Interviewer: What chemical problem does this site pose?

Designer: It mixes greasy side chains with polar and charged ones, so a binder must cover the former while replacing the water around the latter. The target is an ArsR/SmtB family metalloregulator, a transcription factor from Gammaproteobacteria. All structures and binding outcomes here are computed, not measured.

Interviewer: The target sequence is: MNVINFYKLLSDPSRLKILLLLQQEELCVCELMHALEESQPKVSRNLSELKKGKLVIDRKSAQWVFYKLNPDLESWIKNVITETGKFNSQLTSTPLSRLDKMENRPNKF

The starting minibinder, of 86 residues, is: MKIELEKVSEEGDYVIFKLTIDGDPNSAIGVQHKYGFGGDYDVDDYELLTDFEKVDGQYVSTFKVNKKFEKEVLKKIEEAKEKLNQ

The two are predicted to dock like this:
């Protein structure tokens, strides 16, 4: 991946938070909407940009599309994402709390 | 779940669809994202115009899509009906 394109993808606050959440677990659009309190168009668009940039991949099951961090990312990219989340936990603490309290979450199995 | 799609208008190069789903709100979002035109299309070709609203016990949203994809959207919704309707 081109390094400038990588940092451009991270420069959006919503897109960064989505990446950091997907680093921790596989999530669908409804879960990301709930966690971030953001609209479906905004979440779907940011997921599209992340997928085009190959930072995330998806899998389909029943009515759901589940997203996760691309496991084939170069190690330096994984390290930037990991360190960003580790030292900026305020970006995900409230979203993660909302996920823990969310009802009717999709079954991922 | 019961899934309905209705062509409601055309505006320039776009068709406006209304999607109605008799199910839970998370499943409605899932269907719209997966089968309507989730994150796999360019912003110039697709726009969700309204989030799902509850109307008479059903979840209703509207979206627009470039006319070149009209048949694909109809096909995707028929596929969703075959797989998910019960």
């Amino acid at each position: 991946m081109n390094v400038i394109n990588f940092y451009k993808l991270l420069s959006d606050p919503s897109r960064l938070k989505i990446l950091l959440l997907l680093q921790q677990e596989e999530l669908c659009v409804c879960e990301l909407m709930h966690a971030l309190e953001e609209s479906q168009p905004k979440v779907s668009r940011n997921l599209s940009e992340l997928k085009k940039g190959k930072l995330v991949i998806d899998r389909k099951s029943a009515q759901w599309v589940f997203y996760k961090l691309n496991p084939d990312l170069e190690s330096w990219i994984k390290n930037v994402i990991t360190e960003t989340g580790k030292f900026n936990s305020q970006l995900t603490s409230t979203p993660l709390s909302r996920l823990d309290k969310m009802e009717n979450r999709p079954n991922k199995f | 779940m019961k899934i309905e799609l209705e062509k409601v208008s055309e505006e320039g190069d776009y068709v406006i669809f209304k999607l109605t789903i008799d199910g839970d709100p998370n499943s409605a979002i899932g269907v719209q994202h997966k089968y309507g035109f989730g994150g796999d299309y360019d912003v110039d070709d697709y726009e969700l115009l309204t989030d799902f609203e509850k109307v008479d016990g059903q979840y209703v949203s509207t979206f627009k899509v470039n006319k070149k994809f009209e048949k694909e959207v109809l096909k995707k919704i028929e596929e969703a009906k075959e797989k998910l309707n019960q």

Would a variant with arginine in place of Lys34 and isoleucine in place of Leu48 bind less well than this starting design?

Designer: No, it is predicted to bind better, and becomes the current lead. In the binder's first helix, Arg34 keeps lysine's contacts with target Lys60, Gln63 and Val65 and its hydrogen bond to the Ala62 backbone. Ile48, on the third strand, still meets target Gln40 and Pro41. Binder Ile29 newly reaches Gln40, suggesting a snugger fit, but neither mutation can be credited alone.

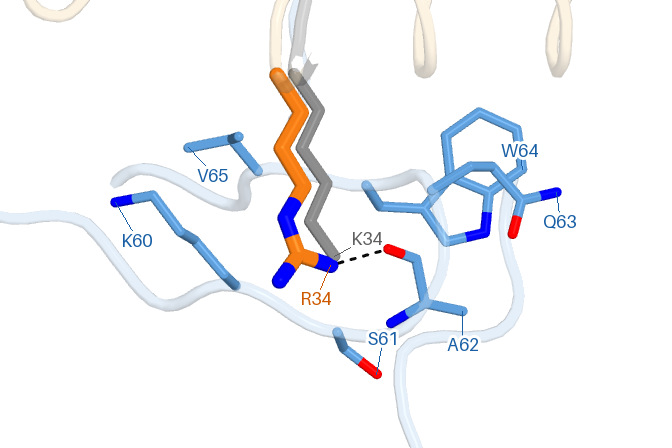
Arginine (orange) in place of binder Lys34 (gray), with target residues Lys60 through Val65 in blue. The close-ups each come from a single predicted structure, whose polar contacts are dashed; only those that persist from model to model count as bonds in the text.

Interviewer: Would isoleucine in place of both Ser27 and Gly39, with leucine back in place of Ile48, change binding?

Designer: Yes, predicted binding is far weaker. Position 27, in the first helix, trades its hydrogen bond to target Gln63 for contact with Trp64. In a binder loop, Ile39 rests against target Ser48, which glycine only brushed. The lost bond or the added loop bulk could be responsible.

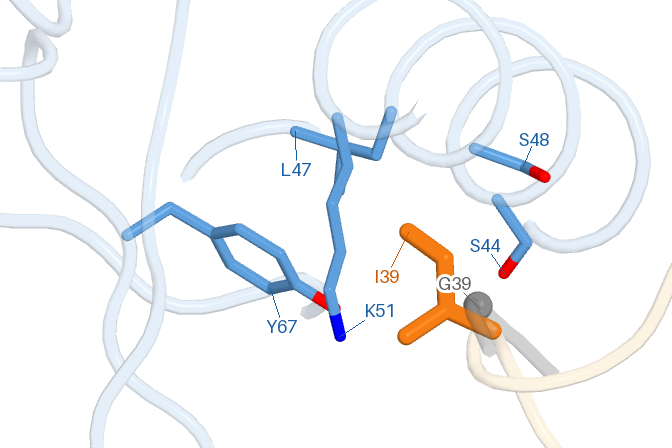
Isoleucine in place of binder Gly39, with target Ser44, Ser48, Lys51 and Tyr67.

Interviewer: How would binding shift with arginine in place of Asn26?

Designer: It would likely weaken. This first-helix asparagine lies against target Cys30 and Trp64 and hydrogen-bonds to the Asn104 backbone. Arginine keeps all that and also reaches target Met102 and Glu103, but binder Ile29 loses target Cys30, and binder Leu84 loses target Ala62. Local gains apparently cost fit elsewhere.

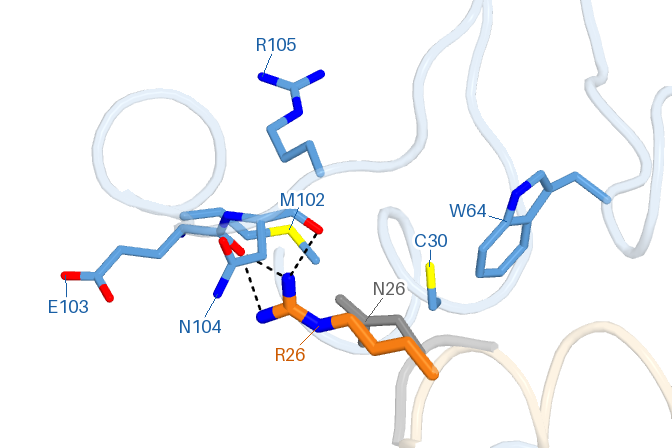
Arginine in place of binder Asn26, with target Cys30, Trp64 and Met102 through Arg105.

Interviewer: Would serine in place of Gly38 and proline in place of Val43 make a poorer binder than the current lead?

Designer: No, a better one in the prediction, and both carry forward. These loop positions change little in their contacts: Ser38 only grazes the target, and Pro43 leans on target Arg45 as valine did. Both mutations restrict backbone motion, so a stiffer loop is a possible explanation.

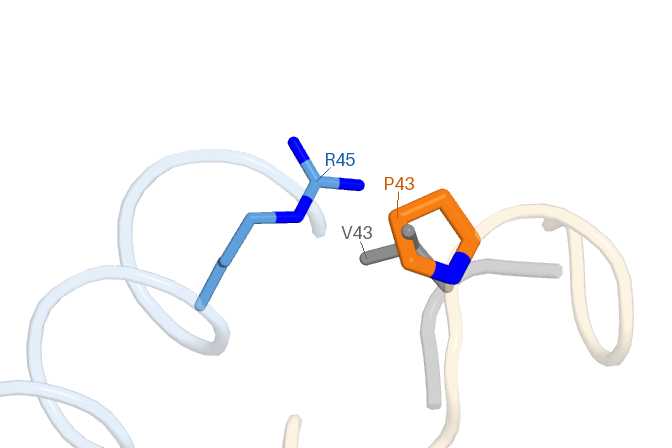
Proline in place of binder Val43 beside target Arg45, with the old binder laid onto the new pose.

Interviewer: Would histidine in place of Ser27 and glutamate in place of Ile48 make any difference?

Designer: Yes, modelled binding is much weaker. Glu48 exchanges nonpolar contact with target Gln40 and Pro41 for hydrogen bonds to Gln40 and Ser44. Meanwhile, binder positions 26, 27 and 33 lose their bonds to target Asn104, Gln63 and Ser44, respectively. The new bonds seem poor compensation.

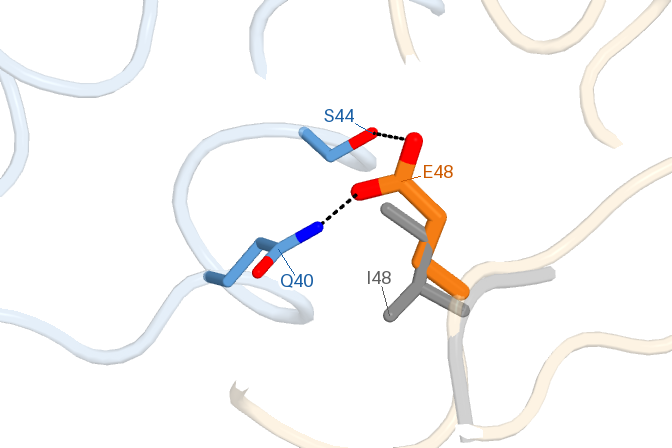
Glutamate in place of binder Ile48 near target Gln40 and Ser44, with the old binder laid onto the new pose.

Interviewer: What would phenylalanine in place of His33 do to binding?

Designer: It would probably weaken it greatly. From the first helix, histidine nestles against target Val29 and Val65 while hydrogen-bonding to Ser44 and Tyr67. Phenylalanine's ring cannot make those bonds, which may explain the result, but the variant cannot be placed reliably, so its contacts are unknown.

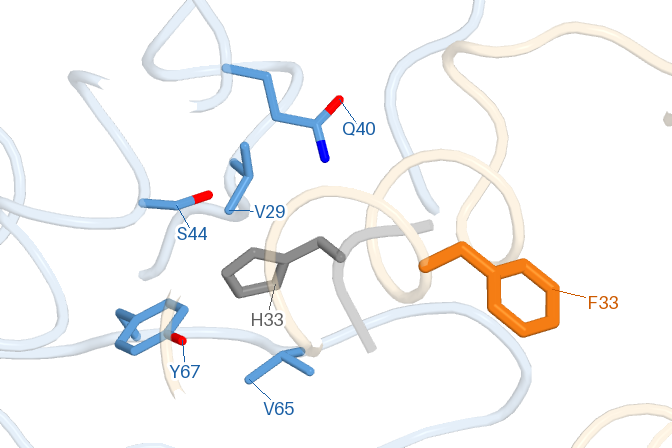
Phenylalanine in place of binder His33, overlaid on the earlier pose, with target Val29, Ser44 and Tyr67.

Interviewer: Would a variant with tryptophan in place of Val31 bind less well?

Designer: Yes, far less well, by prediction. This first-helix valine has only glancing contact with target Gln63. A bulky indole might disturb how the helix sits, though without a trustworthy model of this complex that remains a guess.

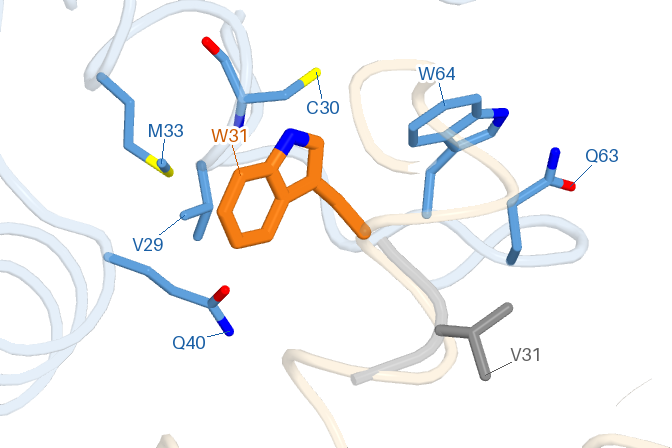
Tryptophan in place of binder Val31, overlaid on the earlier pose, with target Cys30, Met33, Gln63 and Trp64.

Interviewer: Would valine in place of Ser27 and tyrosine in place of Arg34 alter binding?

Designer: Yes, it is expected to weaken. Val27 contacts target Trp64 instead of bonding to Gln63. Tyr34 still covers target Lys60, Gln63 and Val65 but drops the bond to the Ala62 backbone. Surface contact may be an inadequate substitute for those hydrogen bonds.

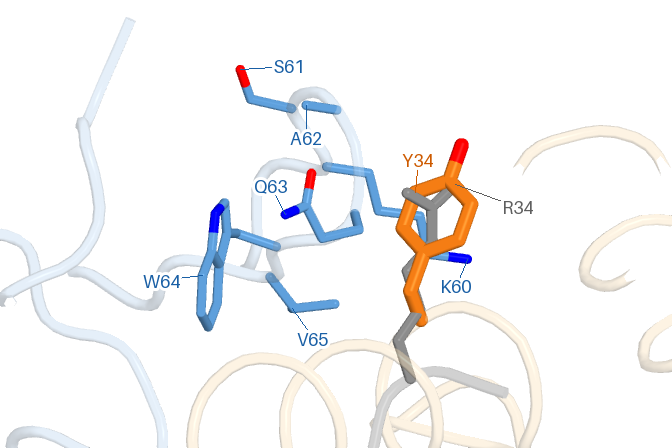
Tyrosine in place of binder Arg34, with target Lys60 through Val65.

Interviewer: How would binding respond to glutamate in place of Asn26?

Designer: It would likely weaken. Glutamate keeps target Cys30 but loses Trp64 and the bond to the Asn104 backbone, perhaps because a carboxylate, unlike an amide, cannot donate a hydrogen bond. Binder Ser27 also loses its bond to target Gln63.

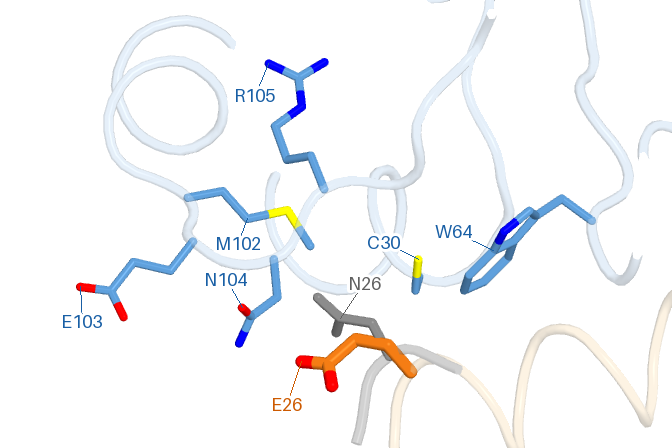
Glutamate in place of binder Asn26, with target Cys30, Trp64 and Asn104.

Interviewer: Would leucine in place of Lys83 weaken the current lead's binding?

Designer: No, computed binding improves, and the mutation stays. In the second helix, lysine has no lasting target contact, whereas leucine settles against target Ala62, whose methyl group plausibly suits a nonpolar partner. Binder Gln32 also gains contact with target Gln40 as binder Ile48 loses it, and the binder's Tyr41 backbone bonds to target Arg45.

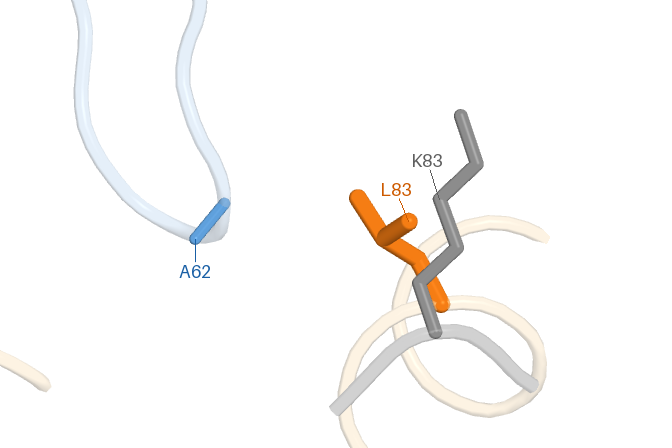
Leucine in place of binder Lys83, with target Ala62.

Interviewer: Would isoleucine in place of Asn26 leave binding any different?

Designer: Yes, weaker in the prediction. Isoleucine touches target Cys30, Trp64 and Asn104, but its side chain cannot hydrogen-bond. The binder shifts, and its Ser27 lets go of target Gln63. Those polar losses probably outweigh the new contacts.

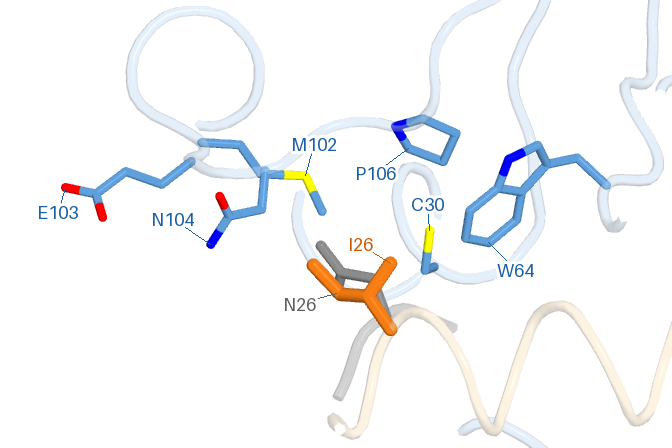
Isoleucine in place of binder Asn26, with target Cys30, Trp64 and Asn104.

Interviewer: How would binding shift with tryptophan in place of Tyr41 and lysine in place of Asn66?

Designer: It would probably strengthen, and both join the current lead. Loop residue 41 bonds to target Arg45 through its backbone either way, and position 66, on the fifth strand, has no persistent target contact before or after. The contacts do not explain this gain.

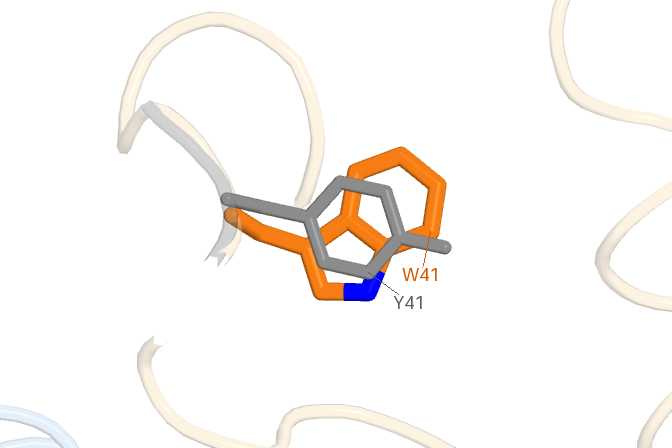
Tryptophan in place of binder Tyr41, with no target residue near enough to draw.

Interviewer: Would a variant with isoleucine in place of Asn26 and glutamate in place of His33 bind less well?

Designer: Yes, predicted binding falls. Ile26 again gives up the bond to target Asn104, and the binder shifts. Glu33 keeps target Val29 and bonds to Gln40 and Ser44, but leaves Val65 and Tyr67, a trade that seems insufficient to rescue Ile26.

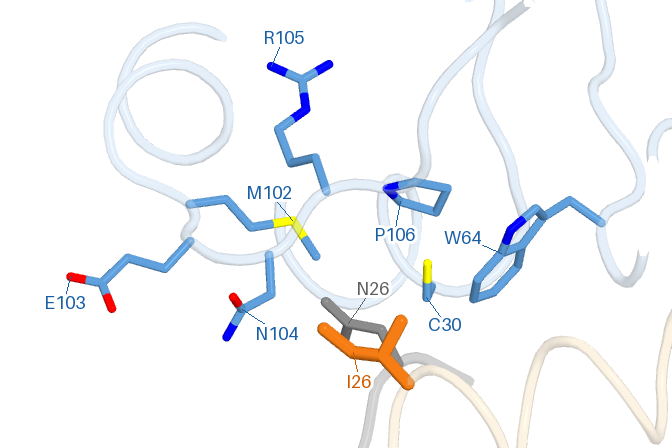
Isoleucine in place of binder Asn26, with target Cys30, Trp64 and Met102 through Pro106.

Interviewer: Would those same mutations, plus serine in place of Gly39, leave binding any different from the current lead's?

Designer: Yes, it is predicted to be stronger, and all three carry forward. Only Ser39 distinguishes this from the previous trial, so it accounts for the reversal. Where glycine merely skims the surface, serine hydrogen-bonds to target Lys51 and Asp58 and lies against Tyr67, which position 33 has released. Its small hydroxyl side chain appears to anchor the shifted pose. Whether it would help without the other two mutations is untested.

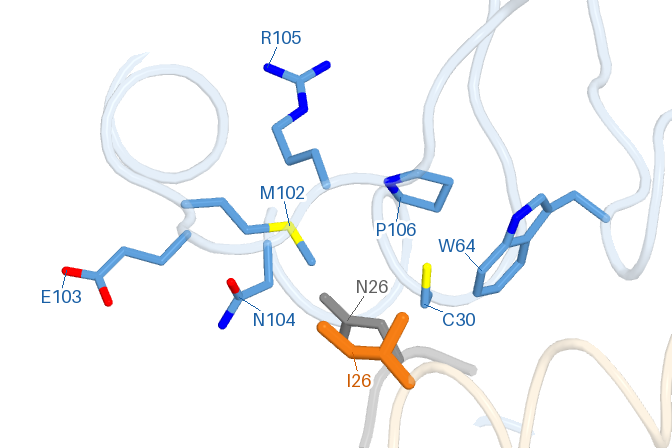
Isoleucine in place of binder Asn26 in the triple variant, with target Cys30, Trp64 and Asn104.

Interviewer: How would binding move with threonine in place of Ser27 and tyrosine in place of Trp41?

Designer: It would likely weaken sharply. Both positions only brush the target, before and after. Binder Tyr46 loses its hydrogen bond to target Ser48, but other contacts appear, so the size of the drop is unexplained.

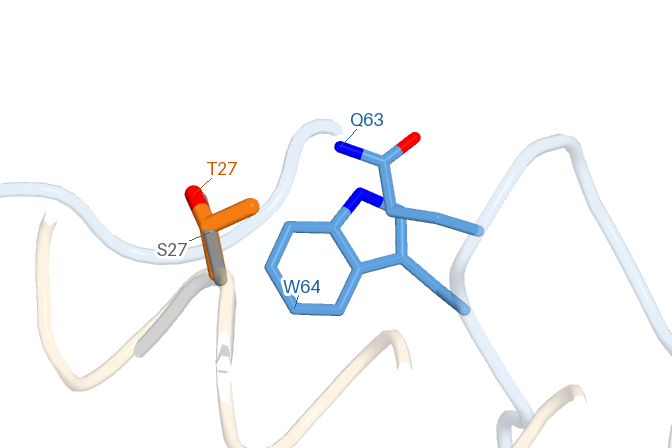
Threonine in place of binder Ser27, with target Gln63 and Trp64.

Interviewer: Would a variant with that pair, plus asparagine in place of Gln32, bind less well than the current lead?

Designer: Yes, it is modelled to bind far less well. In the first helix, the shorter Asn32 still bonds to target Gln40, but binder Glu33 no longer does. The bond from binder Tyr46 to target Ser48 is again missing, hinting that the shared pair disturbs the interface indirectly.

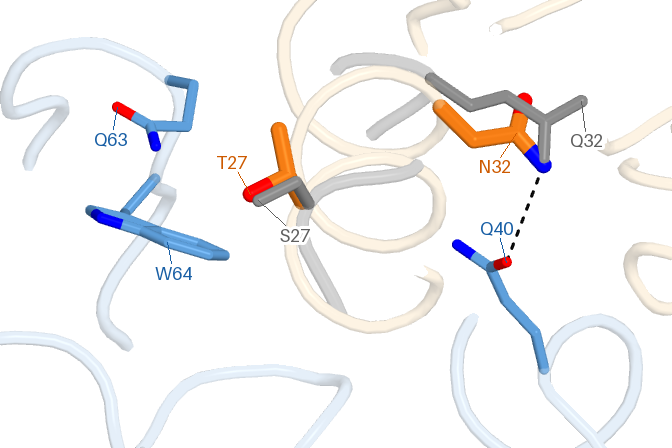
Asparagine in place of binder Gln32 and threonine in place of Ser27, with target Gln40, Gln63 and Trp64.

Interviewer: Which design comes out best overall?

Designer: The one that gains Ile26, Glu33 and Ser39, on top of Arg34, Ser38, Trp41, Pro43, Ile48, Lys66 and Leu83. It is predicted to bind far better than the start, with a confidently modelled interface.

Its sequence is: MKIELEKVSEEGDYVIFKLTIDGDPISAIGVQERYGFSSDWDPDDYEILTDFEKVDGQYVSTFKVKKKFEKEVLKKIEEAKELLNQ

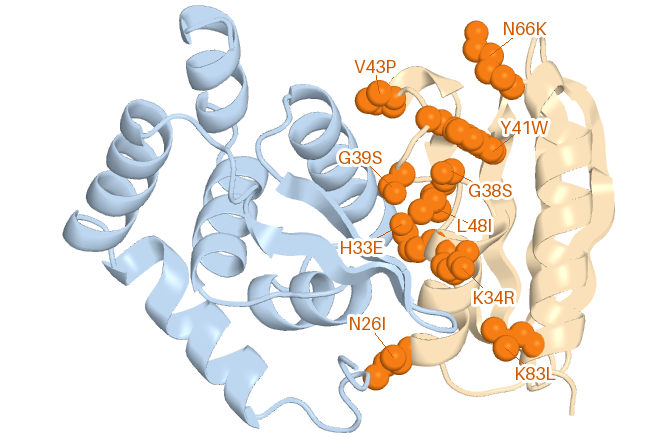
The final complex, with the target pale blue, the binder pale orange and side chains that differ from the start as orange spheres.

Interviewer: What does this target want from a binder?

Designer: The predictions favor nonpolar side chains at binder positions 29, 48 and 83, covering target Val29 and Met33, Pro41, and Ala62, respectively. They favor hydrogen-bonding side chains at 33, for target Ser44, and at 34, for the target's Ala62 backbone. Small, polar Ser39 engages target Lys51 and Asp58, and Ile26 and Glu33 come out ahead only in its company. In that pose, binder Asp40, Asp42 and Asp44 form salt bridges with target Lys51 and Lys60, Lys52, and Arg45, respectively.

The predictions disfavor phenylalanine at 33, tryptophan at 31, and arginine, glutamate or isoleucine alone at 26. Every variant replacing binder Ser27 also fares worse, though always alongside other mutations, so keeping that serine is the cautious reading.